Shaping a minibinder for a Bilophila amino acid-binding protein

A surface that mixes greasy and polar groups is awkward to cover. This site on an amino acid-binding protein from Bilophila sets leucines and tyrosines among charged side chains and loops with exposed backbone. A binder has to bury the hydrophobic parts while compensating any polar groups that it pulls away from water.

The structures and outcomes described here were all predicted by computer, and none was measured.

Target sequence: MSNDLITTVHDLVLESPIGAKAIAQAVGKPYSTLLREVNPYDTGAKLGAETLMHIMKTTGNVTPLEKMALEMGYRLEPAEGMGSTVRA

Starting minibinder, 82 residues: SSSLAKKIRKAAKNLGEDDQNAIIQMTADRISAYVNQGKSVEEIERKLRKLWSAFIKDIGIDSLEDLVEDAVEIARALKAAN

A model of the two together, with the target as the first chain:
């Protein structure tokens, strides 16, 4: 996972009003494990795709998914009937 | 340094040792990375305050200023060694 993507996840987790410890509980990981997995400079710990999805669901913040899509040459669109009011 | 690590352990004394170690390692990694990126001491201080403000929410906190002072001194020492 690129440092730009993992840095985005790191910032999302630590800046969340929910709190990183509460996010760790929600995704079923020890606090220390979550901190290591989102540390961009920890070469031994890896953030898995399933954990990333749980973080985005828990926080309601899909910025990491948007970055992944843009890096692949795609844009996200909300699924039809999902939450956001988007102007056409 | 061992002084900063001792202060982090004291601030996070209600957490387990693995949680304390993860916070210490993340802090050390950040200081080294910011120095290697050429950031000024002033910018390193701002970024470390932001980092530890997040930990204040999670660990129910002791004084931020003591941690910042120690971390800034480590950053100065690393920059001088370059």
């Amino acid at each position: 996972m690129s440092n730009d993507l993992i840095t985005t996840v790191h910032d999302l987790v630590l800046e969340s009003p929910i709190g990183a410890k509460a996010i760790a509980q929600a995704v079923g990981k020890p606090y220390s494990t979550l901190l290591r997995e989102v540390n961009p400079y920890d070469t031994g710990a890896k953030l898995g795709a399933e954990t990333l999805m749980h973080i985005m669901k828990t926080t309601g913040n899909v910025t990491p998914l948007e970055k992944m899509a843009l890096e692949m040459g795609y844009r996200l669109e909300p699924a039809e009937g999902m939450g956001s009011t988007v102007r056409a | 340094s061992s002084s900063l690590a001792k202060k982090i352990r004291k601030a996070a004394k209600n957490l387990g040792e693995d949680d304390q170690n993860a916070i210490i390692q993340m802090t050390a990694d950040r200081i080294s990375a910011y120095v290697n990126q050429g950031k000024s001491v002033e910018e390193i201080e701002r970024k470390l305050r932001k980092l530890w403000s997040a930990f204040i929410k999670d660990i129910g906190i002791d004084s931020l200023e003591d941690l910042v002072e120690d971390a800034v001194e480590i950053a100065r020492a690393l920059k001088a060694a370059n």

Each mutant was made from the running best, initially this starting design, and compared with it. All changes were in the binder.

1. Leu51His + Asp58Leu altered helix 3. Leu51 had only grazed target His10 and Leu14. Asp58 had rested against target Ala20, Lys21 and Tyr31, hydrogen bonding to Tyr31 and the Ala20 backbone. The predicted effect was negative, and the mutant could not be placed reliably on the target. Leucine cannot make the aspartate's hydrogen bonds, a plausible cause, although His51 may have contributed.

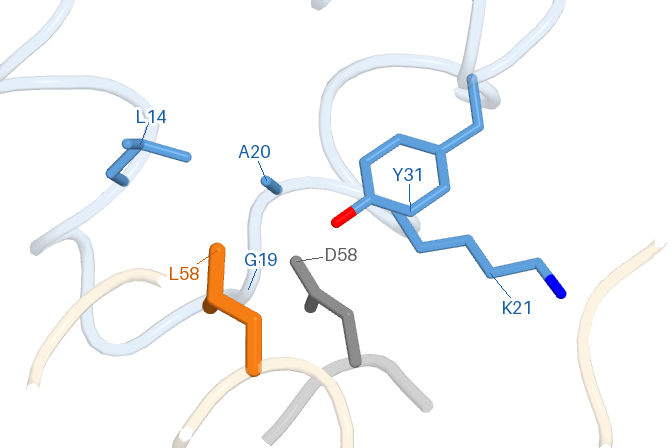
Asp58Leu, with the old side chain in gray, the new one in orange, and target residues including Ala20, Lys21 and Tyr31 in blue. Each close-up shows one of several predicted models, with close polar atoms joined by dashes; the discussion ignores those that don't recur across predictions.

2. Asp58Phe replaced the same aspartate, the partner of target Tyr31 and the Ala20 backbone, with an aromatic residue. On its own, this change had a negative predicted effect and left the binding arrangement uncertain. Extra hydrophobic surface apparently could not substitute for a small hydrogen bond acceptor.

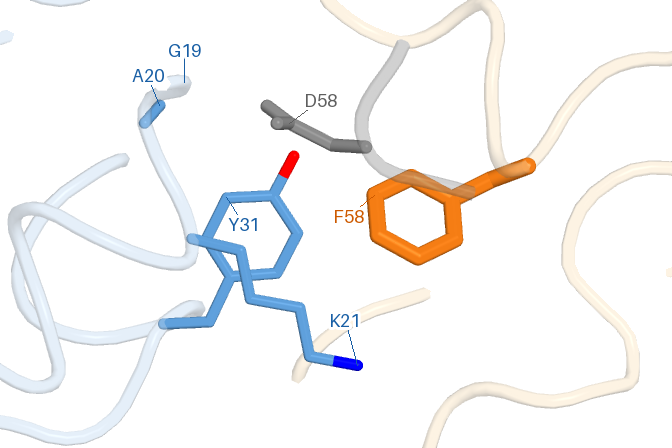
Asp58Phe overlaid on the earlier design's pose, near target Ala20, Lys21 and Tyr31.

3. Leu15Pro + Ile59Gln changed a loop leucine that lay against target Lys21 and Tyr31, and a helix 3 isoleucine that just brushed that tyrosine. The prediction was strongly negative, with no dependable pose. Proline may have distorted the loop, or glutamine may have disturbed hydrophobic packing; this pair could not distinguish the two.

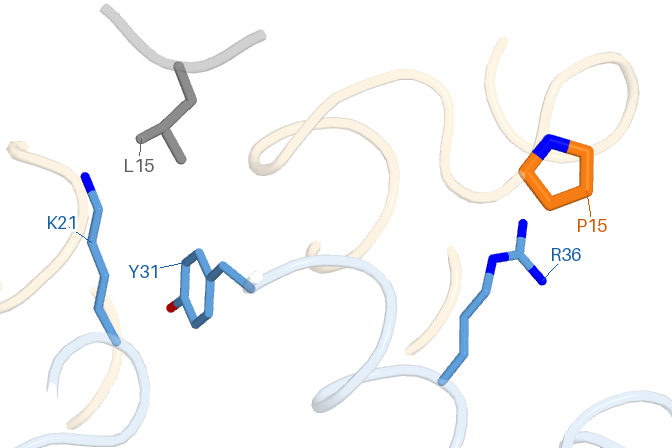
Leu15Pro overlaid on the earlier design's pose, near target Lys21, Tyr31 and Arg36.

4. Asn82Gln lengthened the binder's C-terminal residue, which had no persistent contact with the target. The predicted effect was neutral, so the change was not kept. Glutamine found no steady partner either, as might be expected so far from the interface.

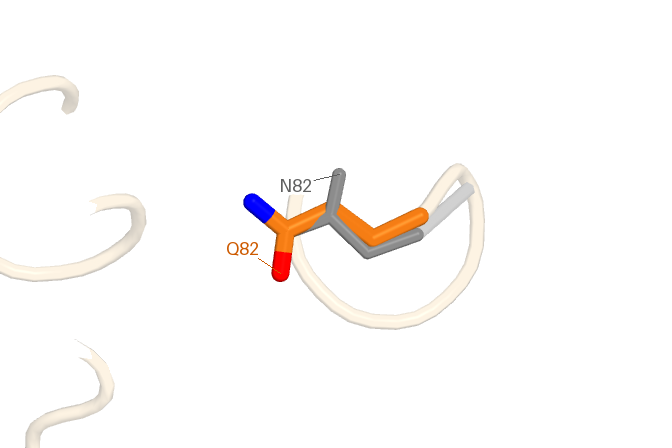
Asn82Gln, with no target residue close enough to be drawn.

5. Phe55Val shrank a helix 3 side chain that sat against target Leu14 and Leu35. Predicted binding was essentially unchanged, and the starting design remained the running best. Valine made no steady target contact, and binder Met26 also lost touch with target Leu35. Those contacts seemed dispensable in this setting.

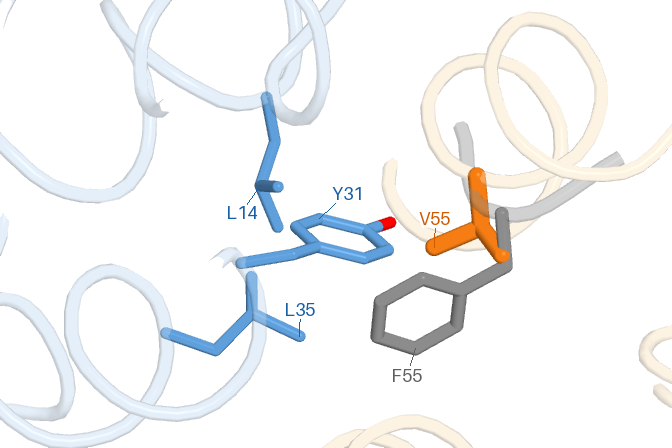
Phe55Val beside target Leu14, Tyr31 and Leu35.

6. Arg30His changed a helix 2 residue that hydrogen bonded to target His10 and packed against both His10 and Tyr41. The predicted effect was strongly positive, and this mutant became the running best. Histidine made the same kinds of contact, while binder Met26 stopped touching target His10, so the contacts alone did not explain the gain. Perhaps a compact, mostly neutral ring fitted between the two target rings at less cost than a flexible, charged arginine.

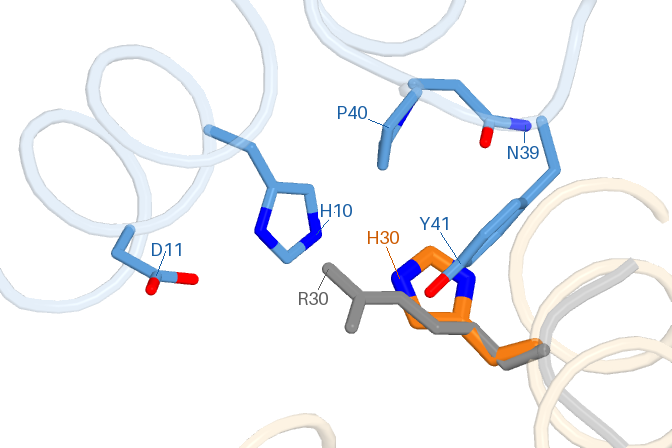
Arg30His among target His10, Asn39, Pro40 and Tyr41.

7. Ala22Arg + Ile23Glu put two charges into helix 2, where Ala22 had nestled against target Ser32 and Leu35 and Ile23 had lightly touched target Tyr31 and Leu35. A large negative effect was predicted, and no convincing complex emerged. Crowding by arginine or burial of charge beside the target leucine could each have been responsible.

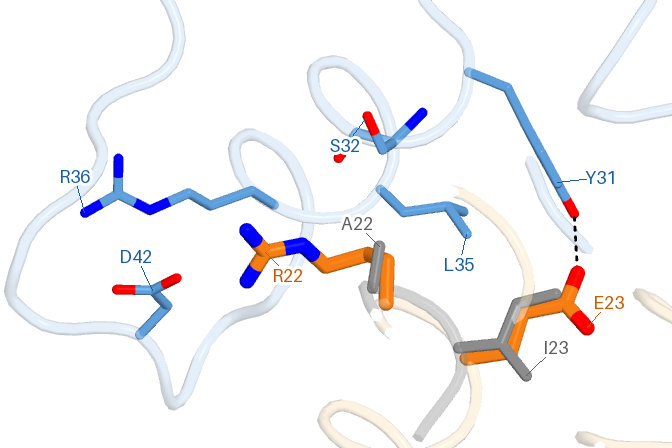
Ala22Arg + Ile23Glu near target Tyr31, Ser32, Leu35 and Arg36.

8. Met26Leu introduced a branched side chain in helix 2, where methionine contacted target Leu35 and Asn39. The prediction came out neutral, and methionine stayed. Leucine kept only the Asn39 contact, suggesting some latitude in the shape of this hydrophobic residue.

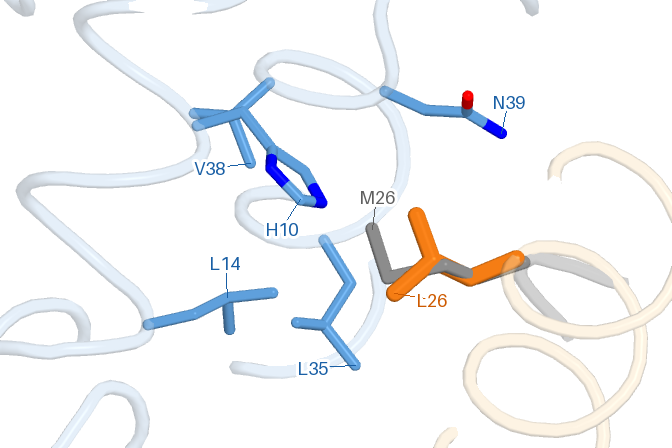
Met26Leu facing target Leu14, Leu35, Val38 and Asn39.

9. Leu15Arg + His30Val replaced the loop leucine on target Tyr31 and the histidine that bonded to target His10 and lay against Tyr41. The predicted effect was strongly negative. Arg15 sat near the like charge of target Lys21, and Val30 kept Tyr41 but lost His10. Binder Asp58 also lost a hydrogen bond to the target Lys21 backbone that it had made in the running best. Repulsion and lost bonds probably outweighed new contacts from binder Met26 and Lys47 to target His10, and a salt bridge from Lys47 to target Asp11.

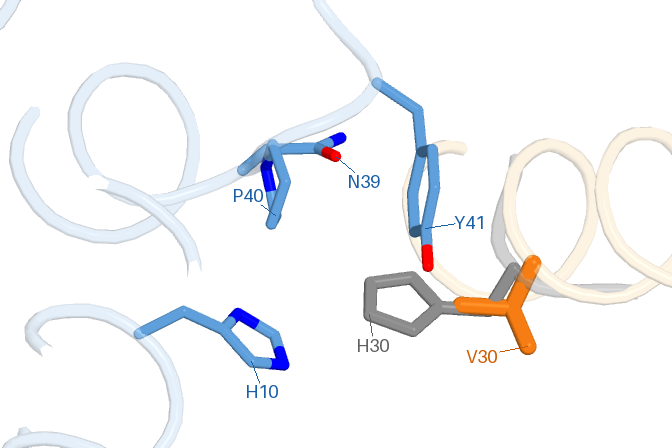
His30Val beside target His10, Asn39 and Tyr41.

10. Asp19Leu + Ala22Trp made helix 2 more hydrophobic. Asp19 had touched target Tyr31 and hydrogen bonded to the Ser32 backbone, while Ala22 had met target Ser32 and Leu35. Together they had a sharply negative predicted effect, leaving the binder without a well-defined position. The missing hydrogen bond, the bulk of tryptophan, or both may have been to blame.

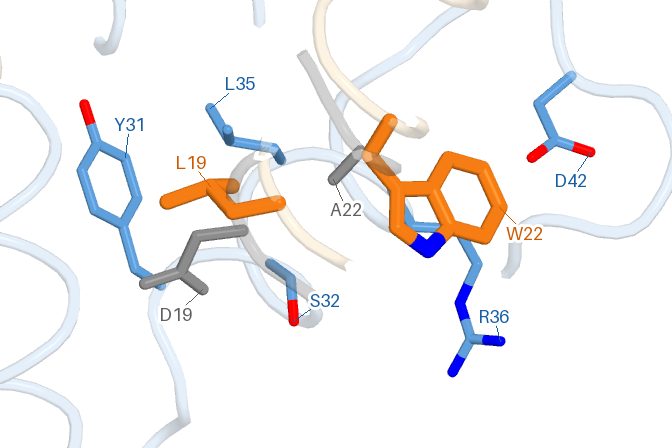
Asp19Leu + Ala22Trp near target Tyr31, Ser32 and Leu35.

11. Asn82Gln came up again, now alongside His30, with the terminal asparagine still lacking a steady target partner. Its predicted effect was neutral, and it was not carried forward. Glutamine again stayed clear of the interface.

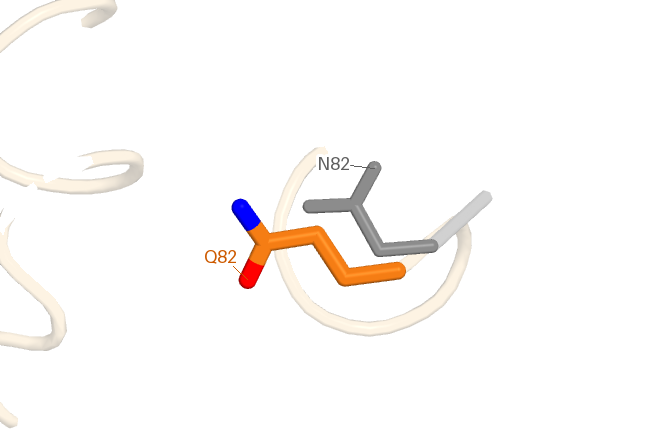
Asn82Gln, with no target residue within drawing distance.

12. Ala33Ile + Asp58Leu changed both contact helices. Ala33 had leaned on target Tyr41, and Asp58 had hydrogen bonded to target Tyr31 and the backbones of Ala20 and Lys21. The predicted outcome was strongly negative, with no trustworthy pose to inspect. This fitted the earlier results of replacing Asp58, though a larger residue at 33 could have added to the cost.

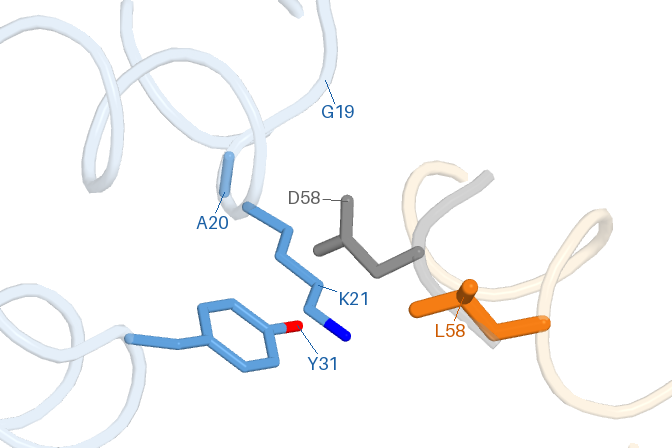
Asp58Leu overlaid on the earlier design's pose, beside target Ala20, Lys21 and Tyr31.

13. Leu15Met gave the loop residue resting on target Tyr31 an unbranched side chain. The predicted effect was negligible, and leucine was retained. Methionine kept the tyrosine contact, and binder Ile23 now packed there too. One hydrophobic residue seemed to serve about as well as the other.

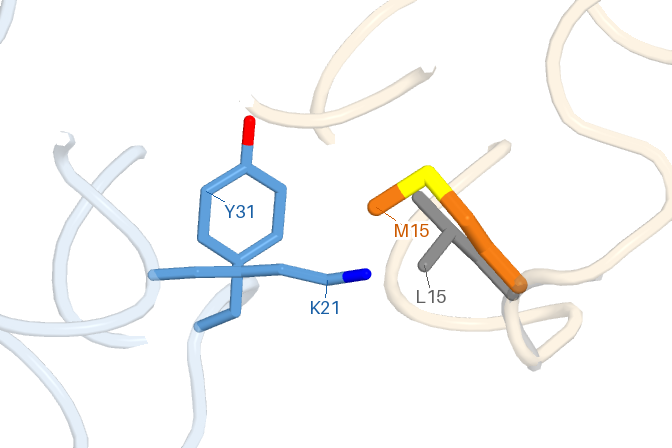
Leu15Met next to target Lys21 and Tyr31.

14. Ala33Gln + Asp58Leu placed a polar residue where alanine met target Tyr41, and leucine where aspartate bonded to target Ala20, Lys21 and Tyr31. The effect on predicted binding was strongly negative, and the pose was unresolved. Every mutant lacking Asp58 had fared poorly, pointing to its hydrogen bonds, but the part played by Gln33 could not be separated out.

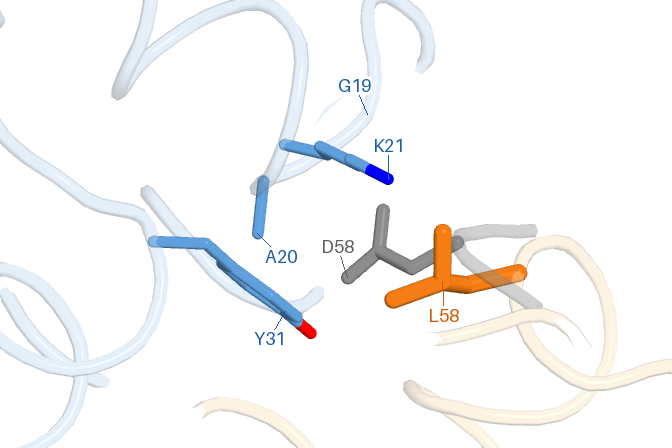
Asp58Leu with target Gly19, Ala20, Lys21 and Tyr31.

15. Asp19Glu added one methylene group to the helix 2 residue that touched target Tyr31 and bonded to the Ser32 backbone. The predicted effect was large and negative. Glutamate still reached Tyr31 but lost the backbone hydrogen bond. With charge unchanged, the likely issue was length: the shorter aspartate held its carboxylate where the backbone could use it.

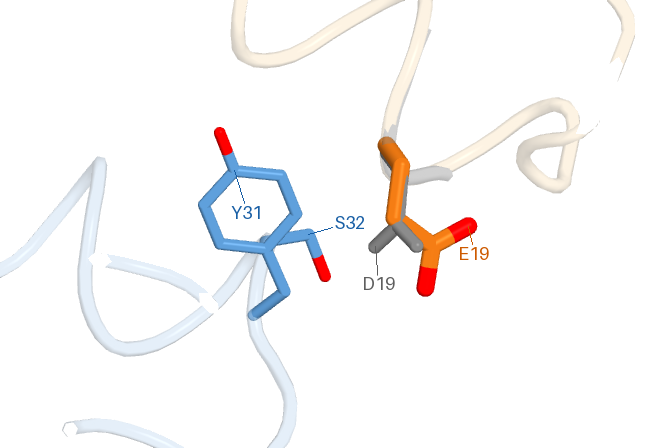
Asp19Glu beside target Tyr31 and Ser32.

16. Leu15Gln made the loop residue lying on target Tyr31 polar. This was neutral in the prediction, so the running best stood. Glutamine gave up the tyrosine contact and hydrogen bonded to target Lys21, apparently an even trade.

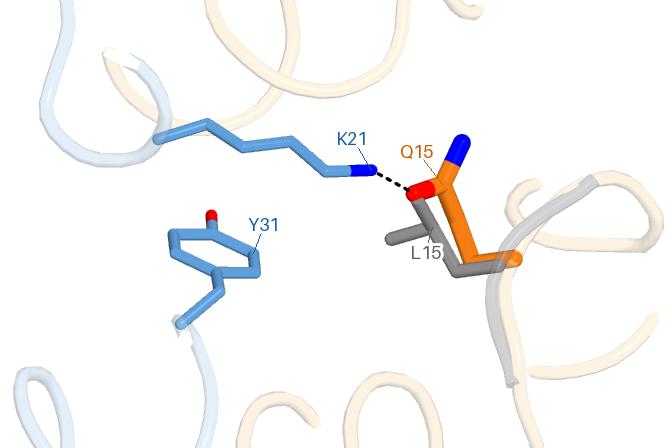
Leu15Gln near target Lys21 and Tyr31.

17. Ala22Leu enlarged the helix 2 residue tucked against target Ser32 and Leu35. A strongly negative predicted effect followed. Leucine touched the same residues, so no lost partner accounted for it. Since the mutants carrying arginine or tryptophan here had also suffered, the simplest reading was that the helix needed a small side chain to approach closely.

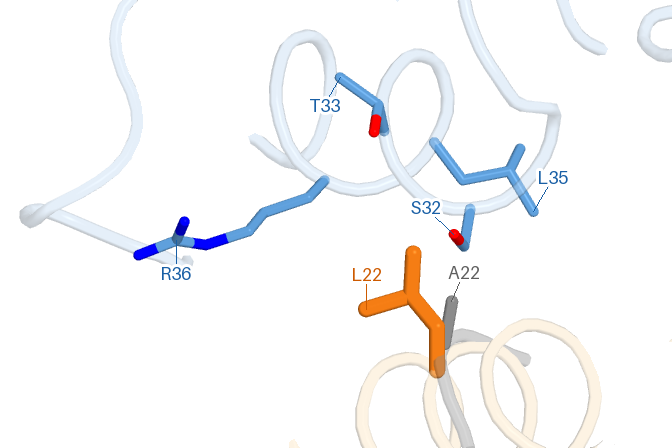
Ala22Leu facing target Ser32, Thr33, Leu35 and Arg36.

18. Lys57Arg + Ile61Asn changed a helix 3 lysine that hydrogen bonded to the target Ser16 backbone, and a loop isoleucine with no lasting target contact. The predicted effect was strongly positive, and both changes entered the running best. Arg57 bonded to the backbones of target Leu14 and Ser16, Asn61 made no steady contact, and binder Leu15 came off target Tyr31. Arginine's broad guanidinium group can bridge backbone carbonyls, which may explain the gain, but an indirect contribution from Asn61 could not be excluded.

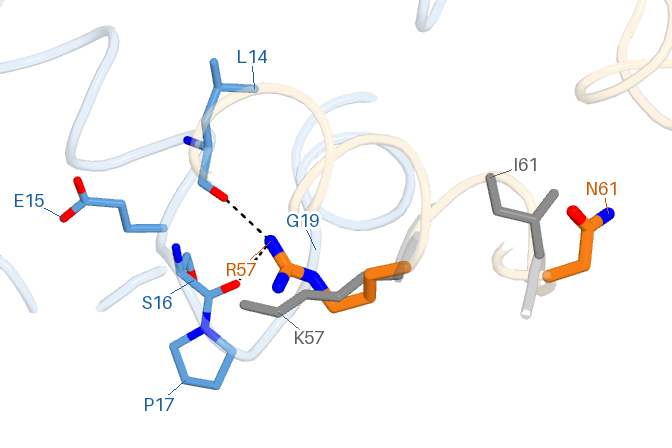
Lys57Arg + Ile61Asn with target Leu14, Glu15, Ser16 and Pro17.

19. Asp29Ala + Ala33Leu changed neighboring turns of helix 2, where Asp29 hydrogen bonded to target Asn39 and Ala33 touched target Tyr41. The prediction was strongly negative. Both new residues packed against Tyr41, but the Asn39 bond disappeared, as did the one from binder Asp58 to the target Lys21 backbone. Added packing of binder Leu15 on target Lys21 and binder Met26 on target His10 apparently did not compensate. Either change could have caused the decline.

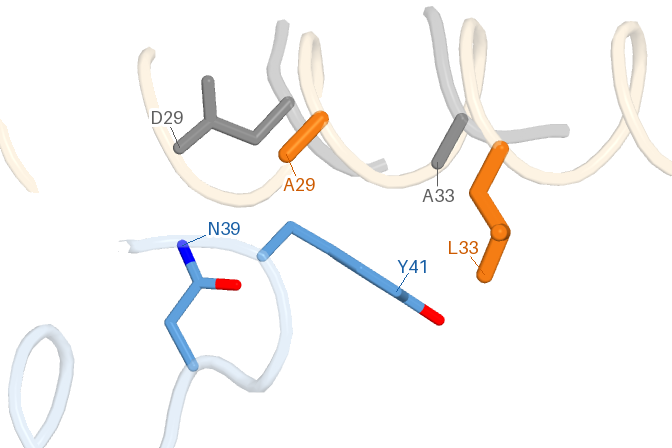
Asp29Ala + Ala33Leu beside target Asn39 and Tyr41.

The best design overall was mutant 18, carrying Arg30His + Lys57Arg + Ile61Asn. It ranked far above the start in predicted binding, and its interface was modelled with confidence.

Final sequence: SSSLAKKIRKAAKNLGEDDQNAIIQMTADHISAYVNQGKSVEEIERKLRKLWSAFIRDIGNDSLEDLVEDAVEIARALKAAN

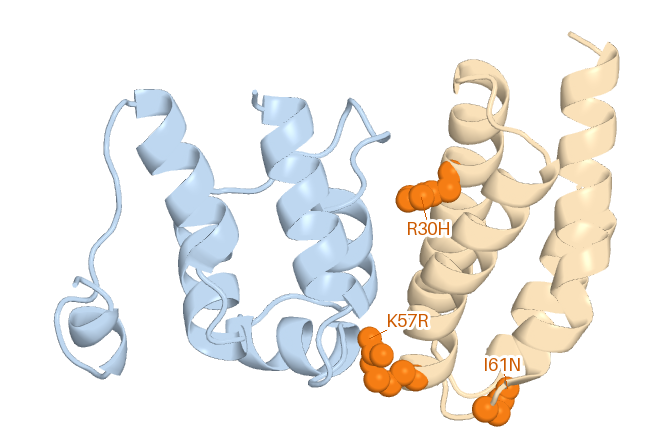
The final complex, with the target in pale blue, the binder in pale orange, and side chains that differ from the start as orange spheres.

Against this target, the predictions favored well-placed hydrogen bonds to exposed backbone. Binder Asp19 engaged target Ser32, binder Asp58 engaged target Ala20 and Lys21, and both lay against target Tyr31. Single changes supported aspartate at each position, and even glutamate was a poor substitute at 19. Binder Arg57 reached the backbone of target Leu14 and Ser16, though it was only assessed together with Asn61.

Along helix 2, the predictions preferred compact residues: alanine at 22 against target Ser32 and Leu35, and histidine at 30 against target His10 and Tyr41. Keeping binder Asp29 and Ala33 also looked prudent, on the evidence of paired changes alone. Binder Met26, Ala54 and Phe55 covered the target's Leu14 and Leu35 patch, with leucine tolerated at 26 and valine at 55. Binder Lys50 formed a salt bridge with target Glu15 but was never varied, while loop position 15 accepted leucine, methionine or glutamine.

The predictions argued most clearly against adding bulk at binder position 22 and against trading the polar anchors for hydrophobic side chains. More tentatively, they disfavored proline at position 15, or a positive charge there beside target Lys21.